# Shaping a nanobody against a Thermomonospora anti-anti-sigma factor

Our target is an anti-anti-sigma factor from Thermomonospora, a member of a protein family that helps regulate bacterial transcription.

Here is the target sequence, which may be one domain of the protein: MLVRPTAPQPLLSEADLPPAGPSAERGRDGLAVESARRGTSTVLKMTGPLHKGTVVTAEAEILSTIVLAPQPLNLVLDLTEVDAIDSHGVGLLAKAHFAAHAVRGVLHVVAPADSLAHRVPHLNVTDPASLRTDETEAAEAAAG

The site we will look at takes in a helical stretch from Ser87 to Phe98 and a second segment from Leu116 to His122, which runs from a helix into a loop.

And here is our starting nanobody: EVQLVESGGGLVQAGGSLRLSCVASGIIDSDNSQAWYRQPPGNERDWVATIYGDDTYYADSVKGRFTVSRDNAKNTLYLQMNSLEPEDTATYYCWDLGHDIWGQGTLVTVSS

Numbering is sequential along each chain, with no antibody scheme. Every structure you will hear about is predicted, and every verdict on binding is computed from those structures, not measured. At each step we mutate the nanobody and compare it with the template, our best design so far.

## 1. p.Tyr52Phe

We begin in CDR2 with p.Tyr52Phe, which comes out behind in the prediction. The ring stays and its hydroxyl goes. Neither the starting design nor this variant has a reliable placement on the target, so we have no contacts to explain the difference. We keep the tyrosine.

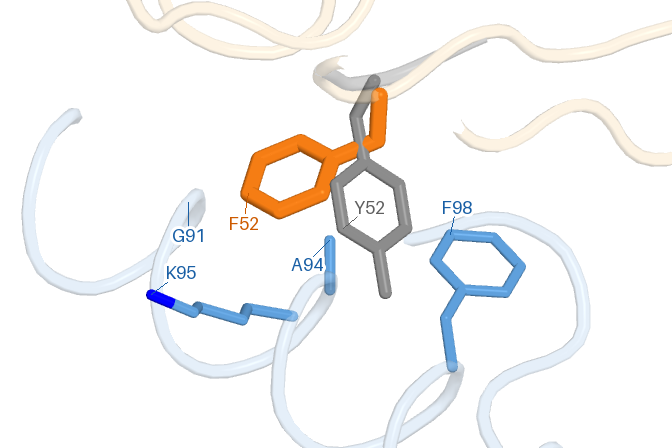
p.Tyr52Phe, with the old binder laid onto the new pose: the old side chain is gray, the new one orange, and target residues Gly91, Ala94, Lys95 and Phe98 blue. Only one of the repeated predictions is pictured each time, with dashes for its possible hydrogen bonds; the text goes by what most predictions agree on, which may be fewer bonds.

## 2. p.Asp55Trp

Next is p.Asp55Trp, also in CDR2, and the prediction puts it behind. A small acid becomes a large aromatic, but the docking stays uncertain and the cause is unclear. Asp55 remains.

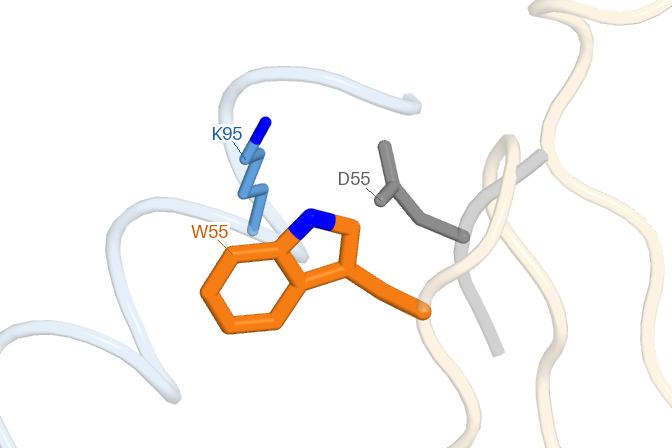
p.Asp55Trp, shown with the target's Lys95.

## 3. p.Tyr57Asp

With p.Tyr57Asp in the same loop, we come out behind. Here a ring gives way to a short acid, again without a trustworthy complex before or after. The starting design is still our template.

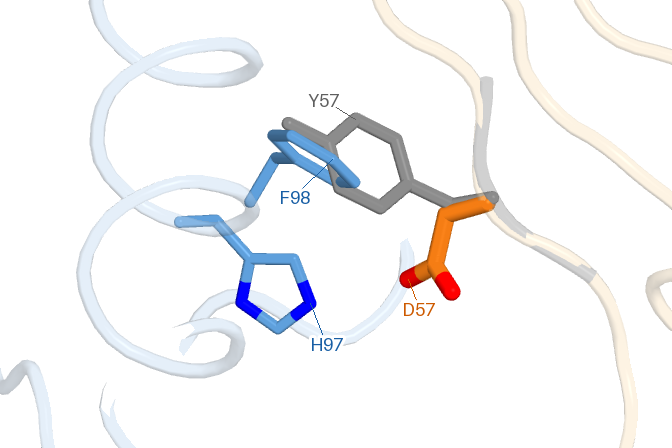
p.Tyr57Asp, with the old binder laid onto the new pose, beside the target's His97 and Phe98.

## 4. p.Gly98Glu

Now we move to CDR3, where p.Gly98Glu comes out far ahead in the prediction. For the first time, the nanobody settles into a definite position. Its Glu98 rests against the target's Ser87 and hydrogen-bonds to it, while its backbone bonds to the target's Arg119.

Why might that help? Glycine is very flexible and has no side chain to offer. Glutamate plausibly steadies the loop and supplies an acceptor for the serine, and its charge may suit the nearby arginine, although we see no salt bridge. This becomes the template.

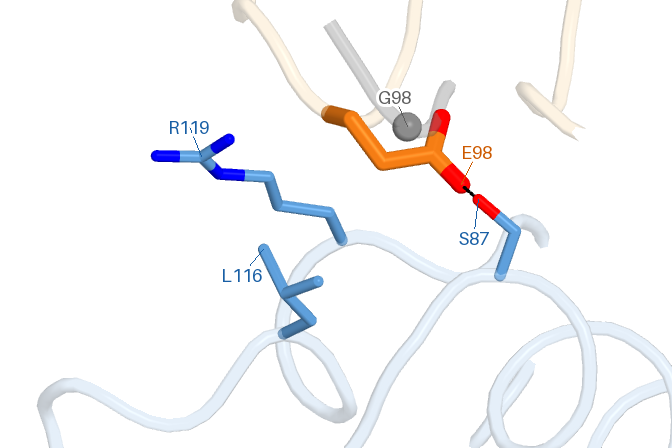
p.Gly98Glu among target residues Ser87, Leu116 and Arg119.

## 5. p.Glu98Trp

At that same position, p.Glu98Trp falls far behind. Glutamate had linked the target's Ser87 and Arg119, and with tryptophan the model no longer places the nanobody with any certainty. A rigid, uncharged indole seems a poor substitute for a flexible acid here. Glu98 stays.

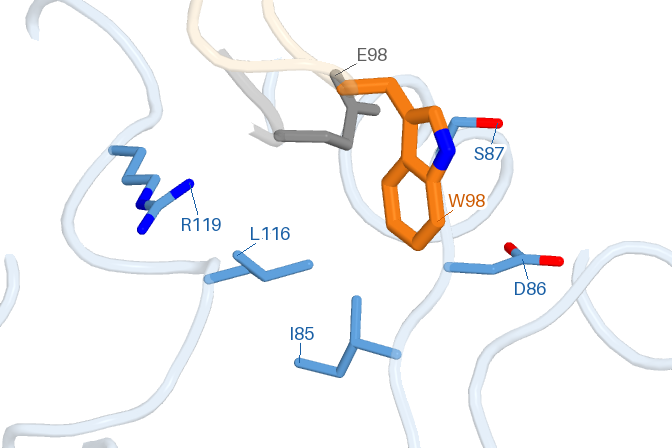
p.Glu98Trp, with the target's Ile85, Asp86, Ser87, Leu116 and Arg119.

## 6. p.Ser33Phe

Over in CDR1, p.Ser33Phe comes out far behind the template. The serine only grazes the target's Ser87 and Val90, yet phenylalanine leaves us without a dependable complex. A lightly touching residue may still have little room to grow, so crowding is a reasonable guess. We retain the serine.

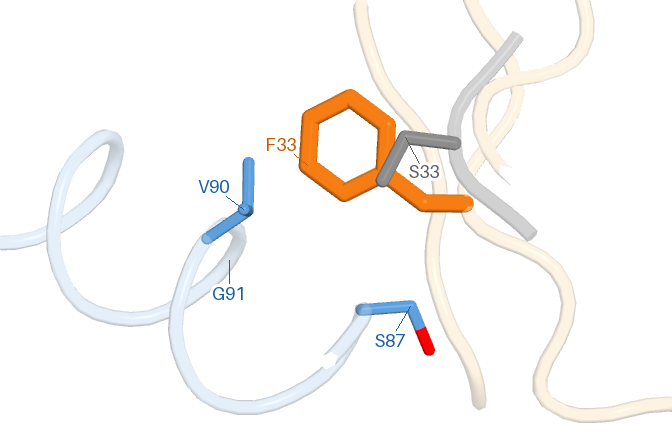
p.Ser33Phe near the target's Ser87, Val90 and Gly91.

## 7. p.Tyr57Arg

Back in CDR2, we try p.Tyr57Arg, and the prediction leaves it far behind. In the template, the tyrosine lies against the target's Lys95 and Phe98, where a ring can meet both a hydrocarbon chain and another ring. With arginine, the placement becomes unreliable. Losing that aromatic surface is the likely cost, and a positive charge near lysine may add to it. Tyr57 stays.

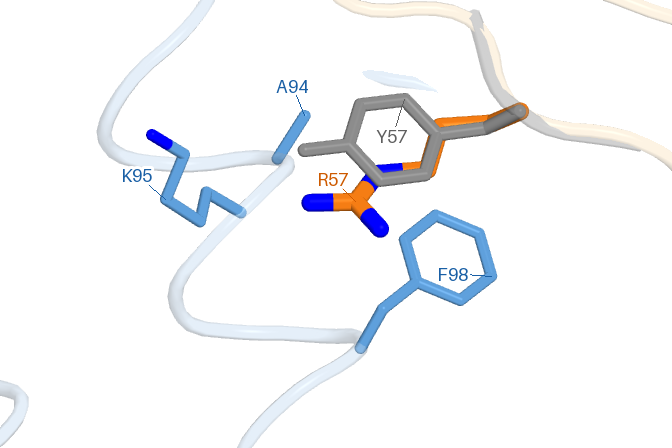
p.Tyr57Arg, with the variant laid onto the earlier design's pose, beside the target's Ala94, Lys95 and Phe98.

## 8. p.Leu97Ile

The CDR3 mutation p.Leu97Ile comes out behind. Leucine touches the target's Val90 and Arg119. Isoleucine keeps the Arg119 contact and the backbone hydrogen bond to it, but lets go of Val90.

The neighbors rearrange too. The nanobody's Asp31 gains a salt bridge to the target's Lys52, and its Asn32 and Ser33 gain hydrogen bonds to the target's Ser87. Meanwhile, that serine loses its bond from the Asp31 backbone and its packing with Glu98. Isoleucine branches closer to the backbone, which may spoil a fit that the new polar contacts cannot replace. We keep leucine.

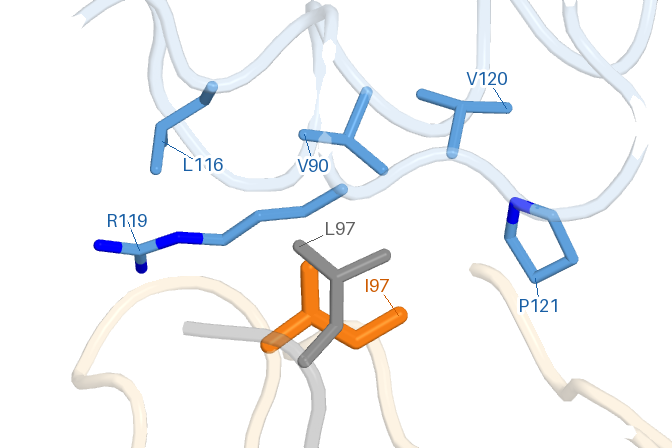
p.Leu97Ile among the target's Val90, Leu116, Arg119, Val120 and Pro121.

## 9. p.Thr50Asn

For p.Thr50Asn in CDR2, the prediction is that it comes out behind. Threonine just brushes the target's Pro121. Asparagine makes fuller contact, while the nanobody's Glu98 stops packing against the target's Ser87. Perhaps a polar amide gains little beside a proline ring and nudges the rest of the interface. Thr50 is retained.

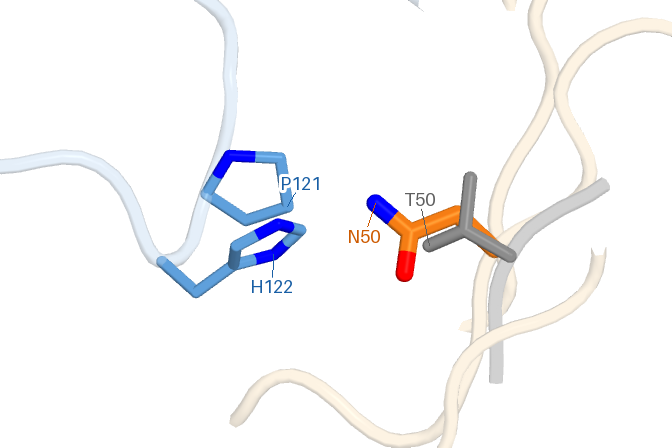
p.Thr50Asn next to the target's Pro121 and His122.

## 10. p.His99Glu

Returning to CDR3, p.His99Glu comes out ahead in the prediction. Both histidine and glutamate make only glancing contact with the target's Arg119, so the contacts do not explain the gain. Attraction between the added negative charge and the arginine is plausible, since it can act without a salt bridge. Our template now carries both Glu98 and Glu99.

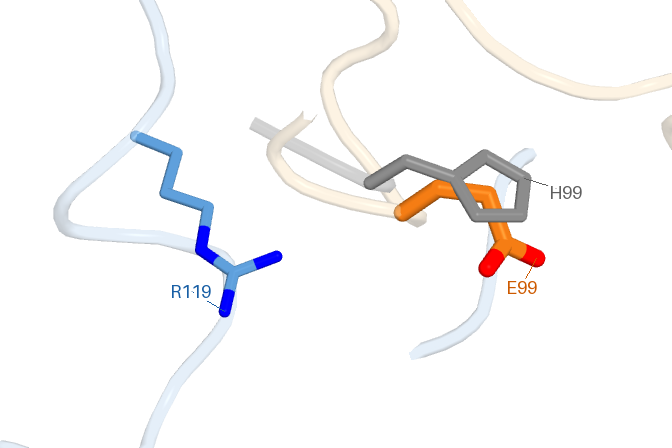
p.His99Glu beside the target's Arg119.

## 11. p.Ser33Phe

On this template we revisit p.Ser33Phe, and it comes out far behind. This time we can see an arrangement. Where serine skimmed the target's Ser87 and Val90, phenylalanine presses against Val90, Gly91, Ala94 and Pro121.

But look at the price. The nanobody's Tyr52 loses the target's Val90 and Ala94, and its Asp31 loses the backbone bond to the target's Ser87. The ring seems to take space that Tyr52 was already using, which supports our guess about crowding. Ser33 stays.

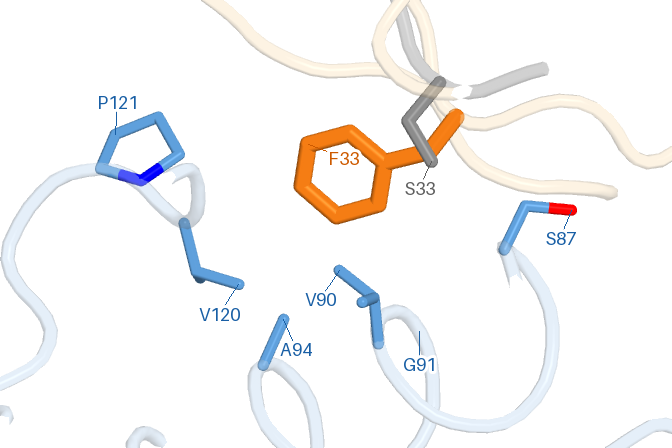
p.Ser33Phe, with the target's Ser87, Val90, Gly91, Ala94, Val120 and Pro121.

## 12. p.Tyr57Glu

The prediction places p.Tyr57Glu, in CDR2, far behind. In this template, tyrosine leans on the target's Phe98, which glutamate hardly reaches. Aspartate, arginine and glutamate have now all trailed tyrosine here. Since both signs of charge fare poorly, the missing ring is the simplest explanation. The template is unchanged.

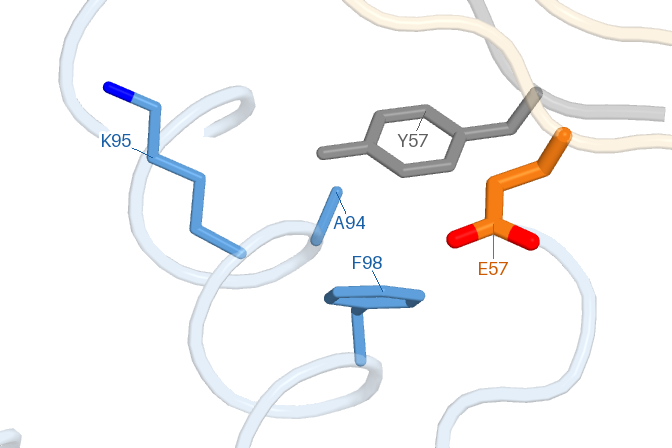
p.Tyr57Glu near the target's Ala94, Lys95 and Phe98.

## 13. p.Gln34Met

In CDR1, p.Gln34Met comes out about level. Neither side chain makes lasting contact with the target, which probably explains the indifference. The hydrogen bond from the nanobody's Glu98 to the target's Ser87 drops out, suggesting that this bond alone is not the whole value of the glutamate. We stay with Gln34.

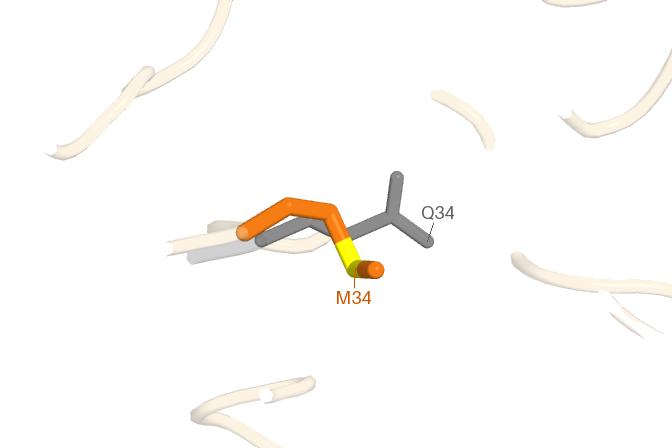
p.Gln34Met, with no target residue close enough to draw.

## 14. p.Glu98Trp

We try p.Glu98Trp again, now beside Glu99, and it lands far behind. The glutamate's contacts with the target's Ser87 and Arg119 once more give way to an uncertain placement. Evidently an acid next door does not make up for this substitution, and we keep Glu98.

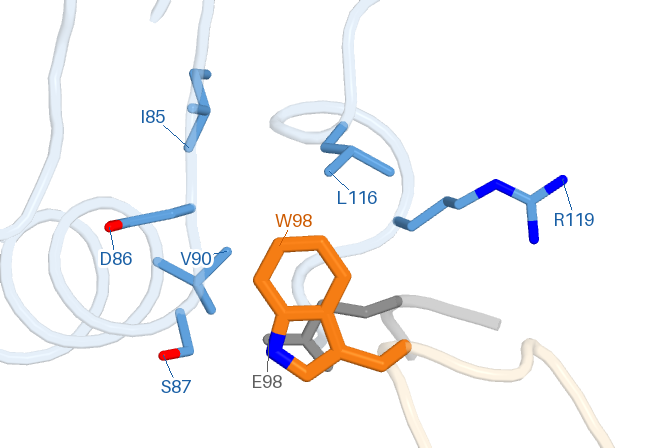
p.Glu98Trp among the target's Ile85, Asp86, Ser87, Val90, Leu116 and Arg119.

## 15. p.Glu98Tyr

Another mutation at this CDR3 position, p.Glu98Tyr, comes out far behind in the prediction. Tyrosine keeps the backbone bond to the target's Arg119, lies against its Asp86, Ser87 and Leu116, and hydrogen-bonds to the backbone of Ser87. The nanobody's Asp31 also gains packing with the target's His88.

These richer contacts do not account for the loss. What glycine, tryptophan and tyrosine all lack is a carboxylate, so we can infer that charge may matter more here than surface covered. Glutamate stays.

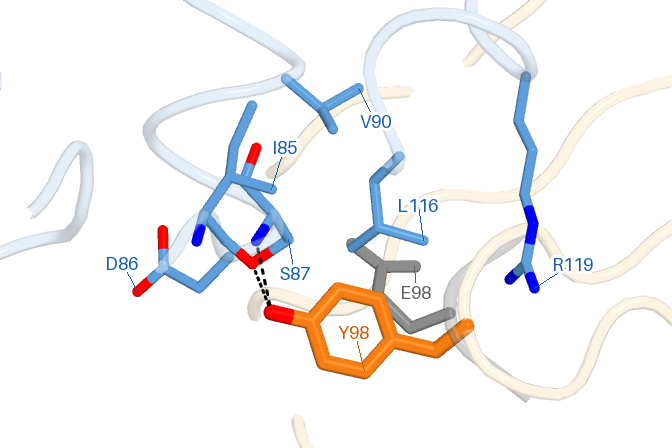
p.Glu98Tyr, shown with the target's Ile85, Asp86, Ser87, Val90, Leu116 and Arg119.

## 16. p.Ser30Asp

With p.Ser30Asp in CDR1, the prediction is essentially a tie. Neither residue holds a contact with the target, and the bond between the nanobody's Glu98 and the target's Ser87 again disappears at no clear cost. Extra negative charge seems to do little this far from the target. We keep Ser30.

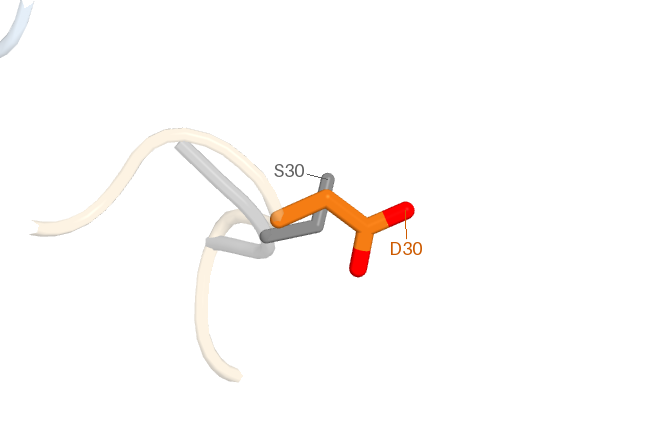
p.Ser30Asp, with no target residue near enough to be shown.

## What this target wants

Our best design carries p.Gly98Glu and p.His99Glu. It comes out far ahead of the start in the prediction, with a confidently modelled interface.

Here is its sequence: EVQLVESGGGLVQAGGSLRLSCVASGIIDSDNSQAWYRQPPGNERDWVATIYGDDTYYADSVKGRFTVSRDNAKNTLYLQMNSLEPEDTATYYCWDLEEDIWGQGTLVTVSS

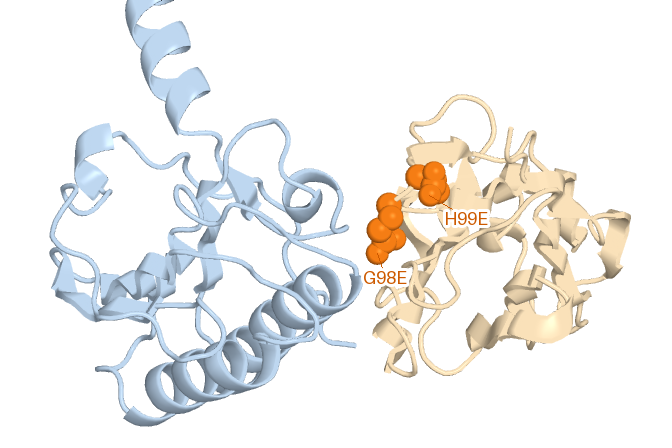
The whole final complex, with the target pale blue, the binder pale orange, and the side chains that differ from the start as orange spheres.

So what do the predictions favor? First, they favor a CDR3 gathered around the target's Arg119. The nanobody's Trp95 and Asp100 lie against that arginine, and the backbones of Leu97 and Glu98 hydrogen-bond to it. Glutamate is preferred at both 98 and 99, with Glu98 also meeting the target's Ser87. At 97, leucine is preferred to isoleucine and reaches the target's Val90 and Val120.

Second, they favor aromatic rings along the helix. The nanobody's Tyr52 covers the target's Val90, Gly91 and Ala94, and its Tyr57 meets the target's Phe98. Two more nanobody residues complete the modelled interface, though neither was varied: Asp31 bonds to the target's Ser87 and His88, and framework Trp47 rests on the target's Pro121 and His122.

Finally, the predictions favor keeping nanobody position 33 small and position 50 as threonine, and avoiding large aromatics at 98 and charged replacements for Tyr57. Against this target, a side chain that adds contacts can still come out behind, so always check what its neighbors give up.